# A nanobody at the helix and strand of a DUF952 protein

A glutamate stood out from a helix of the target, a DUF952 domain-containing protein from Bacteroidota. Beside it lay hydrophobic side chains and the edge of a strand, together forming the site for a nanobody. All structures and binding outcomes described here were predictions, with no measured affinities behind them.

Target sequence: MIYHLISEAAWNKQIHERVLKVPSLEVEGFIHCCTQQQIEGVLSRYFKGQTDLLVLAIDEHKLEAELRLEKSTNDELFPHVYGAINKGAILSVNRVGKQN

Starting nanobody: QVQLQESGGGLVQAGESLRLSCAASGGSLSKYSVGWFRQAPGKEREFVASISGSEDWTYAMDFVKGRFTISRDNSKNTLYLQMNSLKPEDTAVYYCAADKKLRLILDEGSVDYWGQGTQVTVSS

In silico complex, binder last:
């Protein structure tokens, strides 16, 4: 199981599309994902102060695009998806928030 | 050792609200990722929602879809679950859980401390 963090607004723009695309796919050639253990670190580094966030739970065995584990932040291996994420690989869409 | 005690369960009508509490002793909840699981009769225990111990990030499963709000009061060492718009399918024993590993998403198999559970029954 791998995970992708996205704003609700960005997700809703593509709610009817067969695949998910994000800006990093065009700019870097892949979509940034993380493991379960990496989620809070990603939230803290890249999503501070942001609201209406979603976590996509992705079954890597159902991905149509190539998955690579590559070194990135903190010399850790992160899952990178080299292509759009087919909606059939997304098992759930769960909400992340902050306590008031 | 941390001890967890749930309260606030009971019998309610569909559409009503309940607030569950989980009081901790023997340790500070602020040092754990904490959350709620539930188990309906004849079903496996399932994760509901959590709060991280490091930055108070919250995570909630899609099946509660904004009806449940998790919160924590560190001054009272207590975790809460506000349950609104209750449905008969929410009928279950609700368990408080604490995980030392400070993960946002709790895994049942890695939970370090469990409460004894509180029964919630929602009649139609």
């Amino acid at each position: 199981m791998i995970y992708h963090l996205i704003s609700e607004a960005a997700w809703n723009k593509q709610i009817h599309e067969r695949v998910l695309k994000v800006p990093s796919l065009e700019v870097e050639g892949f979509i940034h994902c993380c493991t379960q253990q990496q989620i809070e670190g990603v939230l803290s580094r890249y999503f501070k102060g942001q609201t209406d966030l979603l976590v996509l739970a992705i079954d890597e065995h159902k991905l149509e695009a190539e998955l690579r584990l590559e070194k990135s932040t903190n010399d850790e291996l992160f899952p990178h998806v080299y292509g759009a994420i087919n909606k059939g690989a997304i098992l759930s869409v769960n909400r992340v928030g902050k306590q008031n | 050792q941390v001890q967890l005690q749930e309260s606030g369960g009971g019998l309610v009508q569909a559409g009503e609200s309940l607030r569950l509490s989980c009081a901790a002793s023997g340790g500070s909840l602020s040092k754990y990722s904490v959350g709620w699981f539930r188990q309906a009769p004849g079903k496996e225990r399932e994760f509901v929602a959590s709060i991280s111990g490091s930055e108070d990030w919250t995570y909630a499963m899609d099946f509660v879809k904004g009806r449940f709000t998790i919160s924590r009061d560190n001054s009272k060492n207590t975790l809460y679950l506000q349950m609104n718009s209750l449905k008969p399918e929410d009928t279950a024993v609700y368990y408080c859980a604490a995980d030392k590993k400070l993960r946002l998403i709790l895994d049942e198999g890695s939970v370090d401390y469990w409460g004894q559970g509180t029964q919630v029954t929602v009649s139609s």

Numbering runs sequentially along each chain, without an antibody scheme. The nanobody's CDR2 loop and adjoining framework lay along target residues Asn94 to Gln99 and reached the glutamate, Glu40. CDR3 met the helix around target Gln36. A script chose the changes, always applying them to the best design so far.

## 1. Positions 55 and 57

Changing CDR2's Glu55 to Asn and Trp57 to Tyr was predicted to be harmless, but no improvement, so the starting design stayed. Position 55 traded a hydrogen bond with target Ser44 for one with Glu40. Tyrosine still packed against target Leu43 and Lys98 but lost Glu40 and Val96. A smaller aromatic ring apparently sufficed in this pairing.

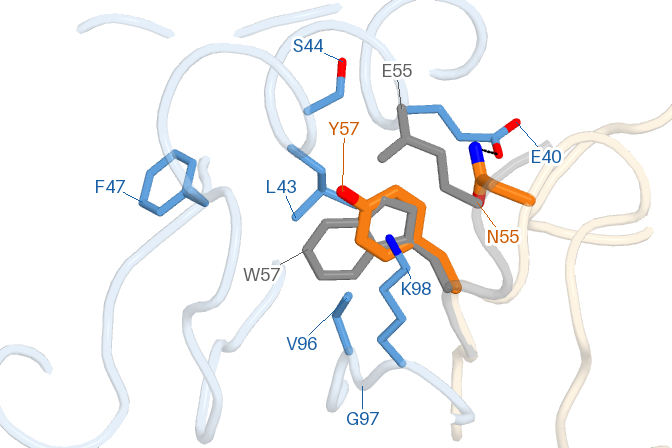
Trp57 to Tyr and Glu55 to Asn, with old side chains gray, new ones orange and target residues, including Glu40, Leu43, Ser44 and Lys98, blue. The close-ups each come from a single predicted structure, whose polar contacts are dashed; the description keeps to bonds found in a majority of the models.

## 2. Positions 55 and 56

With Glu55 to Gly and Asp56 to Ser in CDR2, computed binding was about level, and neither change was kept. Glycine gave up the bond to target Ser44, while serine preserved the backbone bond to Gln99 and packed against Lys98. In CDR3, Arg103 settled against target Gln37 and Ile105 lost its packing on Gln36. Gains and losses may have cancelled.

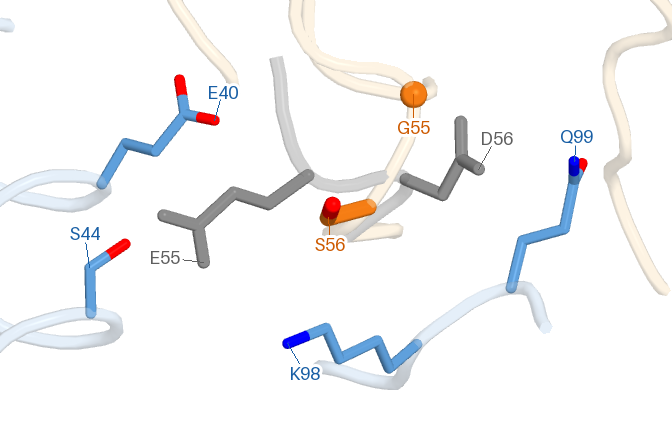
Asp56 to Ser and Glu55 to Gly near target Glu40, Ser44, Lys98 and Gln99.

## 3. Positions 54 and 103

Ser54 to His in CDR2 and Arg103 to Asp in CDR3 gave a predicted gain, making this the best design so far. Histidine packed against target Glu40, which serine had only grazed. Asp103 brushed target Gln37, much as arginine had. The binder also added a backbone hydrogen bond from Glu55 to target Glu40, and Trp57 reached target Gly97. A snugger CDR2 was a plausible cause, though neither change was tested alone.

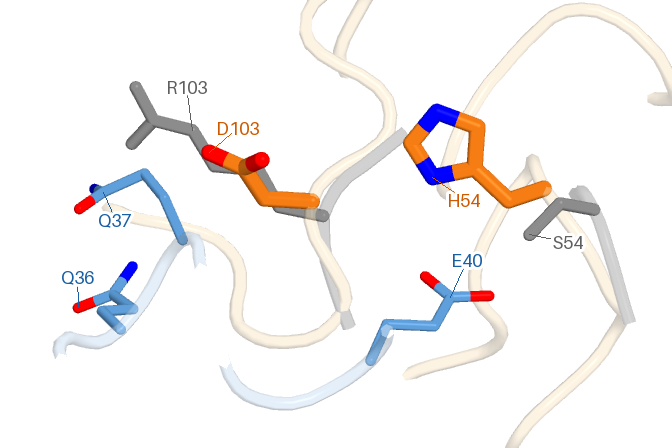
Ser54 to His and Arg103 to Asp near target Gln36, Gln37 and Glu40.

## 4. Positions 58 and 104

Thr58 to Gly in CDR2, with Leu104 to Tyr in CDR3, was predicted to be very harmful and was dropped. No reliable pose emerged. Threonine had bonded to the backbone of target Gly97 through both its own backbone and its hydroxyl. Glycine lacks that hydroxyl and may have loosened the strand. Alternatively, tyrosine may have crowded target Ile39, Glu40 and Leu43, which leucine had touched lightly.

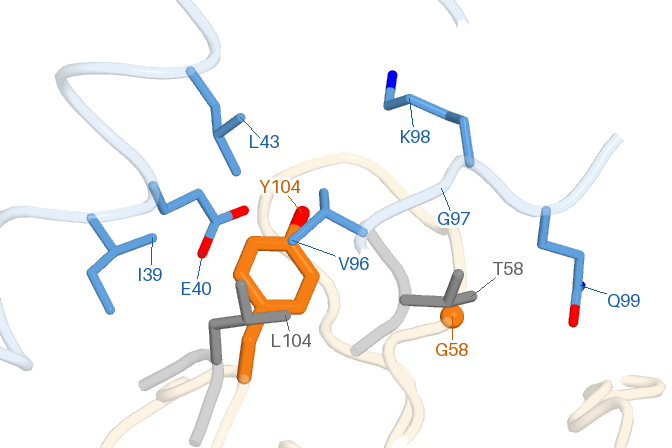
Leu104 to Tyr and Thr58 to Gly laid onto the earlier pose, near target Ile39, Leu43 and Gly97.

## 5. Positions 52 and 105

The candidate with Ser52 to His in CDR2 and Ile105 to Leu in CDR3 was expected to be a far weaker binder and was discarded. Its placement was uncertain. Serine had hydrogen-bonded to target Glu40, perhaps in a space too tight for a ring. Isoleucine had packed against target Tyr3, Gln36 and Ile39, and leucine, though equally hydrophobic, branches differently.

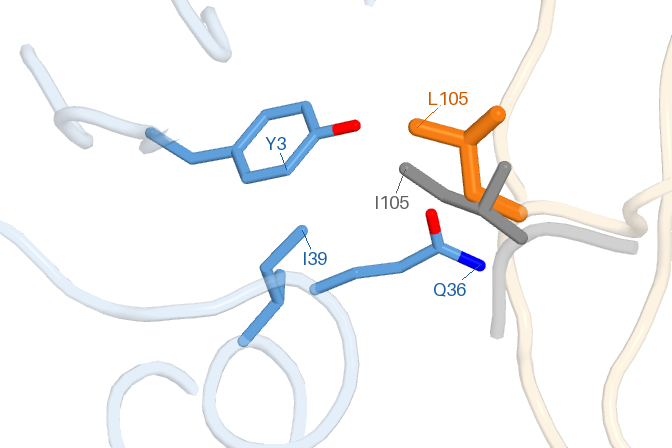
Ile105 to Leu laid onto the earlier pose, beside target Tyr3, Gln36 and Ile39.

## 6. Positions 57 and 103

Computed binding went down sharply with Trp57 to Ala and Asp103 to Thr, so the pair was rejected. No dependable complex formed. Tryptophan had bridged the target's helix and strand, contacting Glu40, Leu43, Ser44, Lys48 and Val96 to Lys98. A methyl group could hardly fill that space, making alanine a likelier cause than the change at the lightly engaged position 103.

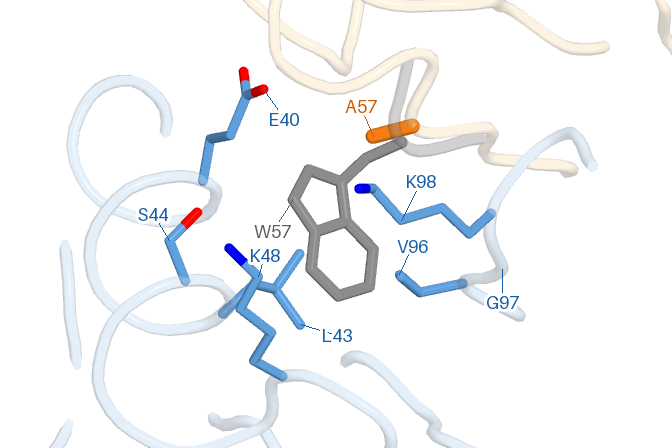
Trp57 to Ala laid onto the earlier pose, among target Glu40, Leu43, Val96 and Lys98.

## 7. Positions 55 and 56

Glu55 to Asp and Asp56 to Leu were predicted to be helpful together, and this candidate became the best design so far. Leucine kept the backbone bond to target Gln99 and added packing against it, as did binder Ile51. Aspartate retained the bond to target Ser44, but lost the backbone bonds to Glu40 and Lys98 and sat near Glu40's like charge. Binder His54, Trp57 and Tyr59 also shed some packing. The closer fit around target Gln99 may have outweighed these costs.

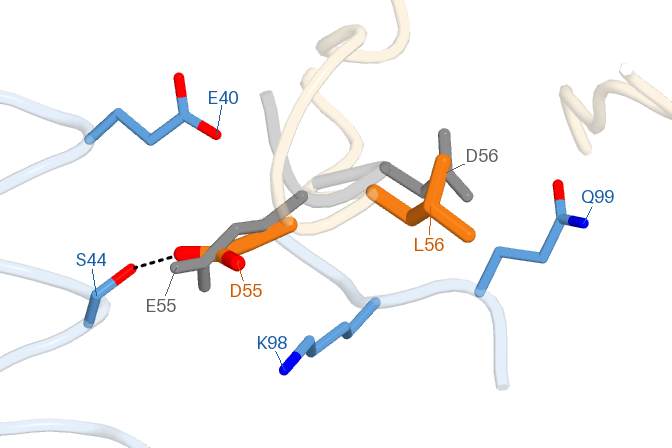
Glu55 to Asp and Asp56 to Leu near target Glu40, Ser44, Lys98 and Gln99.

## 8. Positions 52 and 56

Predicted binding was weaker after Ser52 to Thr and Leu56 to Pro, and neither was retained. Threonine packed against target Glu40 without serine's hydrogen bond, and binder Trp57 lost its packing there. Proline, which has no backbone NH, lost the bond to target Gln99 and only skimmed the strand's end. A new salt bridge between binder Asp55 and target Lys98, with extra packing elsewhere, apparently could not compensate.

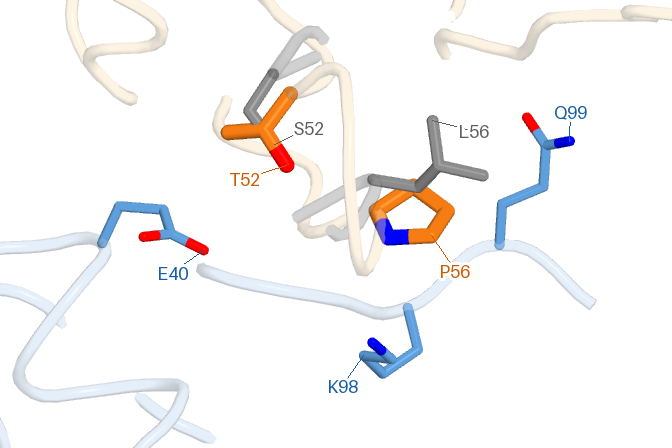
Leu56 to Pro and Ser52 to Thr near target Glu40, Lys98 and Gln99.

## 9. Positions 58 and 104

Thr58 to Asn with Leu104 to Val brought a large predicted loss and was set aside. The binder had no well-defined position. Asparagine can form hydrogen bonds, but may not have reproduced threonine's geometry against target Gly97. Leucine's faint contacts with target Ile39 and Leu43 explained little, although valine could have altered the shape of CDR3.

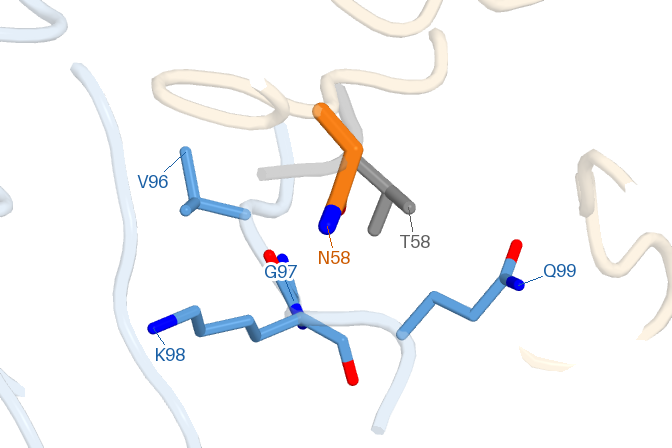
Thr58 to Asn laid onto the earlier pose, beside target Val96 to Gln99.

## 10. Positions 56 and 57

Combining Leu56 to Asn with Trp57 to Ile made predicted binding much weaker, and the candidate was dropped. No convincing pose remained. Position 56 had already accommodated polar aspartate and serine, so suspicion fell on isoleucine. It is hydrophobic, but offers neither a broad ring to cover target Leu43 and Lys98 nor a donor for Ser44.

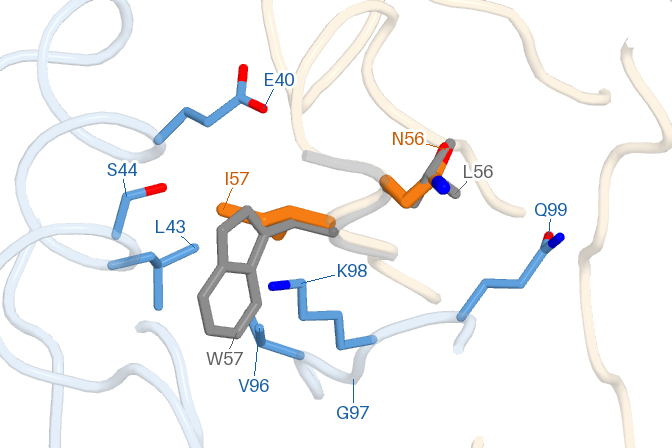
Trp57 to Ile and Leu56 to Asn laid onto the earlier pose, near target Leu43, Ser44, Lys98 and Gln99.

## 11. Positions 104 and 105

Leu104 to Val and Ile105 to Thr, both in CDR3, were predicted to be strongly harmful and were not kept. The complex could not be modelled with confidence. Threonine preserves isoleucine's branching but is shorter and polar, probably a poor match for target Tyr3 and Ile39. Valine had also appeared in candidate 9, so it could have shared the blame.

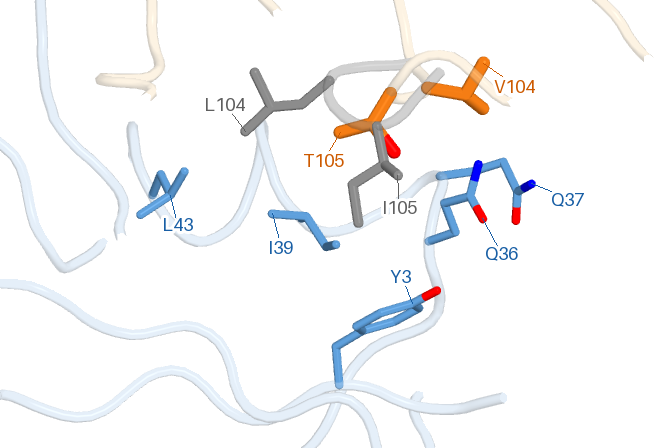
Ile105 to Thr and Leu104 to Val laid onto the earlier pose, near target Tyr3, Gln36, Ile39 and Leu43.

## 12. Positions 103 and 107

A large predicted loss followed Asp103 to Val and Asp107 to Gln, leaving the best design so far in place. The pose became unreliable. Asp103 had packed against target Gln37, and Asp107 had hydrogen-bonded to target Gln36. Removing both carboxylates may have disturbed CDR3's hold on these amides, or the loop's own conformation.

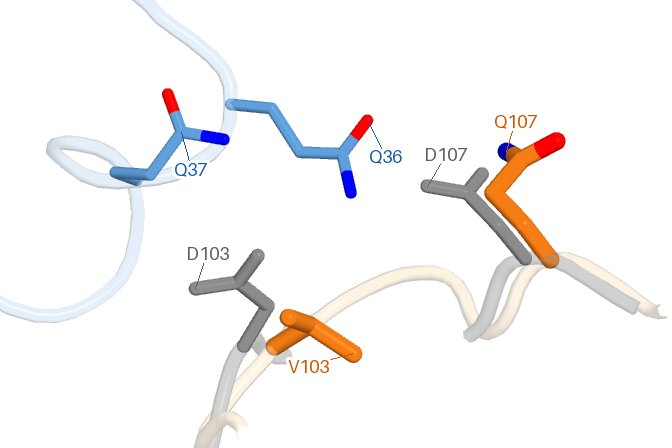
Asp103 to Val and Asp107 to Gln laid onto the earlier pose, beside target Gln36 and Gln37.

## 13. Positions 56 and 105

With Leu56 to Gln and Ile105 to Tyr, computed binding went down steeply, and the pair was discarded. Glutamine kept the backbone bond to target Gln99 and replaced packing with a side-chain hydrogen bond, while binder Ile51 lost contact there. Tyrosine packed only against target Gln36, giving up Tyr3, Ile39 and the backbone bond. Binder Asp103 and Asp107 lost their contacts too, suggesting that the bulky ring dislodged CDR3.

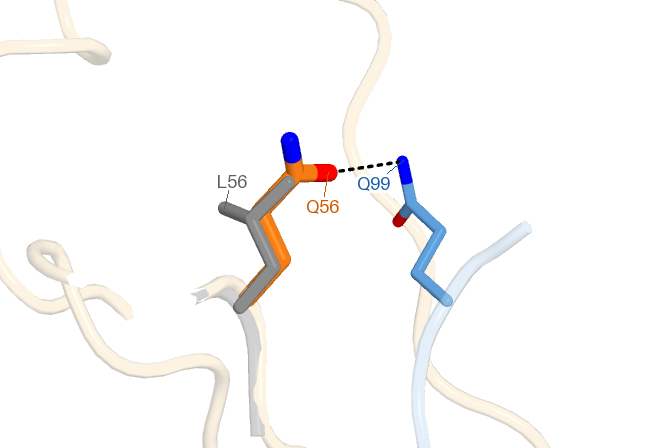
Leu56 to Gln beside target Gln99.

## 14. Positions 55 and 57

Asp55 to Lys and Trp57 to Gln yielded what was expected to be a much weaker binder, which was rejected. No trustworthy arrangement was found. Lysine removed the like charge near target Glu40, but could have met repulsion from target Lys98. Glutamine might donate a hydrogen bond as tryptophan did, yet lacks its flat packing surface, probably the greater cost.

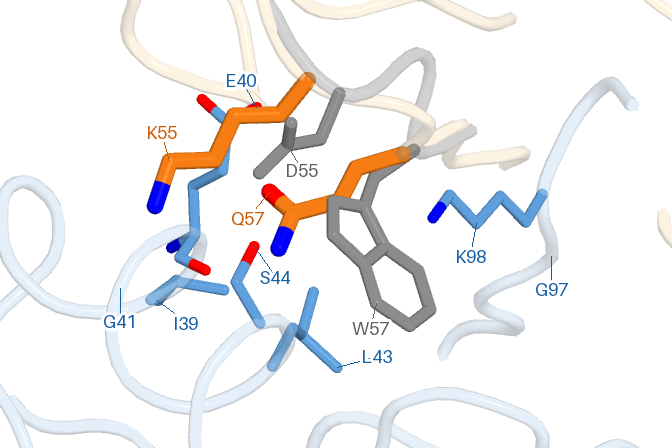
Trp57 to Gln and Asp55 to Lys laid onto the earlier pose, near target Glu40, Leu43, Ser44 and Lys98.

## 15. Positions 57 and 58

Changing Trp57 to Thr and Thr58 to Asn was predicted to be severely harmful, and neither change went forward. The binder's placement was again in doubt. The pair removed the ring spanning the target's helix and strand along with the hydroxyl bonded to target Gly97. Either loss might have been enough.

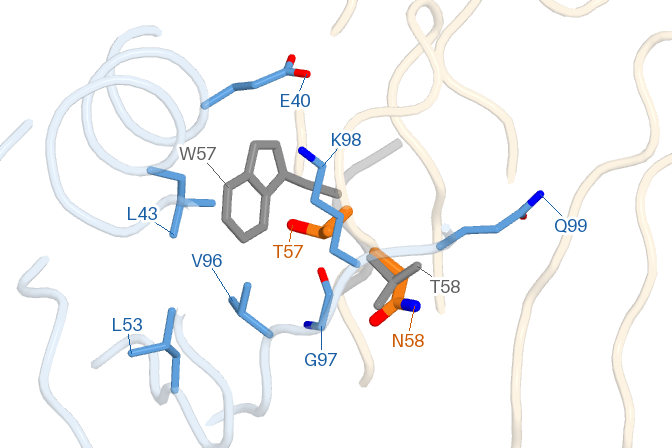
Trp57 to Thr and Thr58 to Asn laid onto the earlier pose, near target Glu40, Leu43, Gly97 and Lys98.

## 16. Positions 55 and 103

Predicted binding was far weaker with Asp55 to Glu and Asp103 to Pro, so both were abandoned. No credible pose resulted. Glutamate had bonded to target Ser44 in earlier designs, though never alongside Leu56. Proline was the likelier cause, since its rigid backbone could have reshaped CDR3 beside target Gln37.

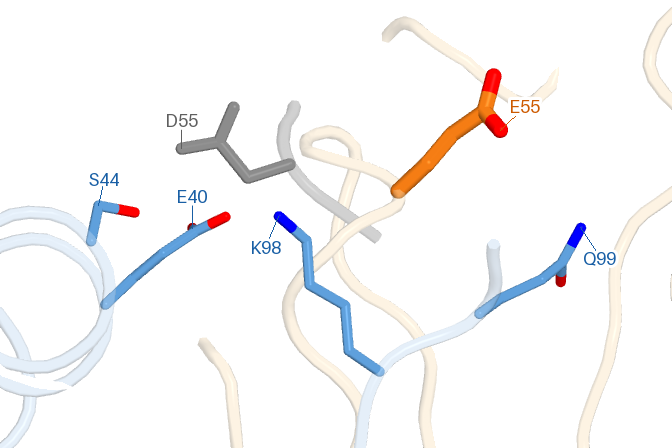
Asp55 to Glu laid onto the earlier pose, near target Glu40, Ser44 and Lys98.

## 17. Positions 55 and 103

Asp55 to Gly and Asp103 to Ser produced a large predicted loss and were not adopted. Neither new residue held a steady contact, and the binder shifted. Its Trp57 lost target Lys48, and its Met61 lost target Asn94. Glycine at 55 had been tolerated in candidate 2, pointing to Ser103 or the altered surroundings, but the contacts did not settle the question.

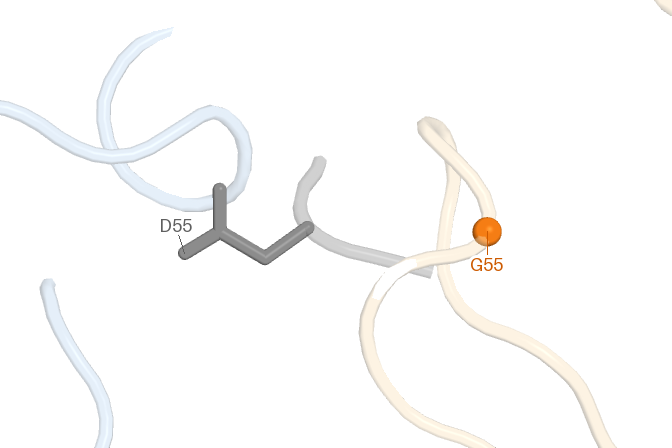
Asp55 to Gly, with the old binder laid onto the new pose and no target residue close enough to draw.

## The resulting design

Candidate 7 was the best overall, carrying Ser54 to His, Glu55 to Asp, Asp56 to Leu and Arg103 to Asp. It was expected to be a stronger binder than the starting nanobody, with moderate confidence in its modelled interface.

Final nanobody: QVQLQESGGGLVQAGESLRLSCAASGGSLSKYSVGWFRQAPGKEREFVASISGHDLWTYAMDFVKGRFTISRDNSKNTLYLQMNSLKPEDTAVYYCAADKKLDLILDEGSVDYWGQGTQVTVSS

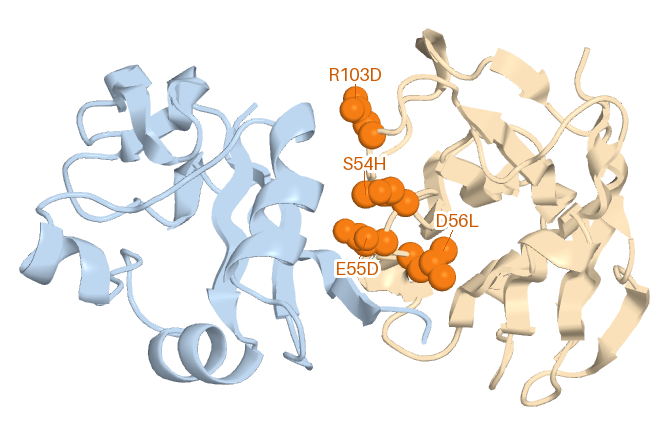
The whole final complex, with the target pale blue, the binder pale orange and side chains that differ from the start as orange spheres.

## What the target asked of a binder

The predictions favored a binder that paired its backbone with the target's strand while covering the adjacent helix. Binder residues 56, 58, 60 and 62 bonded to target Gln99, Gly97, Arg95 and Asn94, respectively, supported by Tyr59 and Met61 at target Asn94. Leucine at 56 added packing, and threonine at 58 supplied a well-placed hydroxyl.

Between helix and strand, the predictions favored an aromatic residue at binder position 57: tryptophan, with tyrosine tolerated once. Small, polar Ser52 suited target Glu40, and Asp55 served target Ser44 despite the nearby like charge. In CDR3, the preferred set was Ile105 against target Tyr3, Gln36 and Ile39, with Leu104 beside it and Asp103 and Asp107 facing target Gln37 and Gln36.

Because changes came in pairs, these preferences remained inferences. The combinations to avoid, by prediction, removed the ring at 57, replaced Ser52, Thr58 or Ile105, introduced proline at 56 or 103, or stripped CDR3 of those aspartates.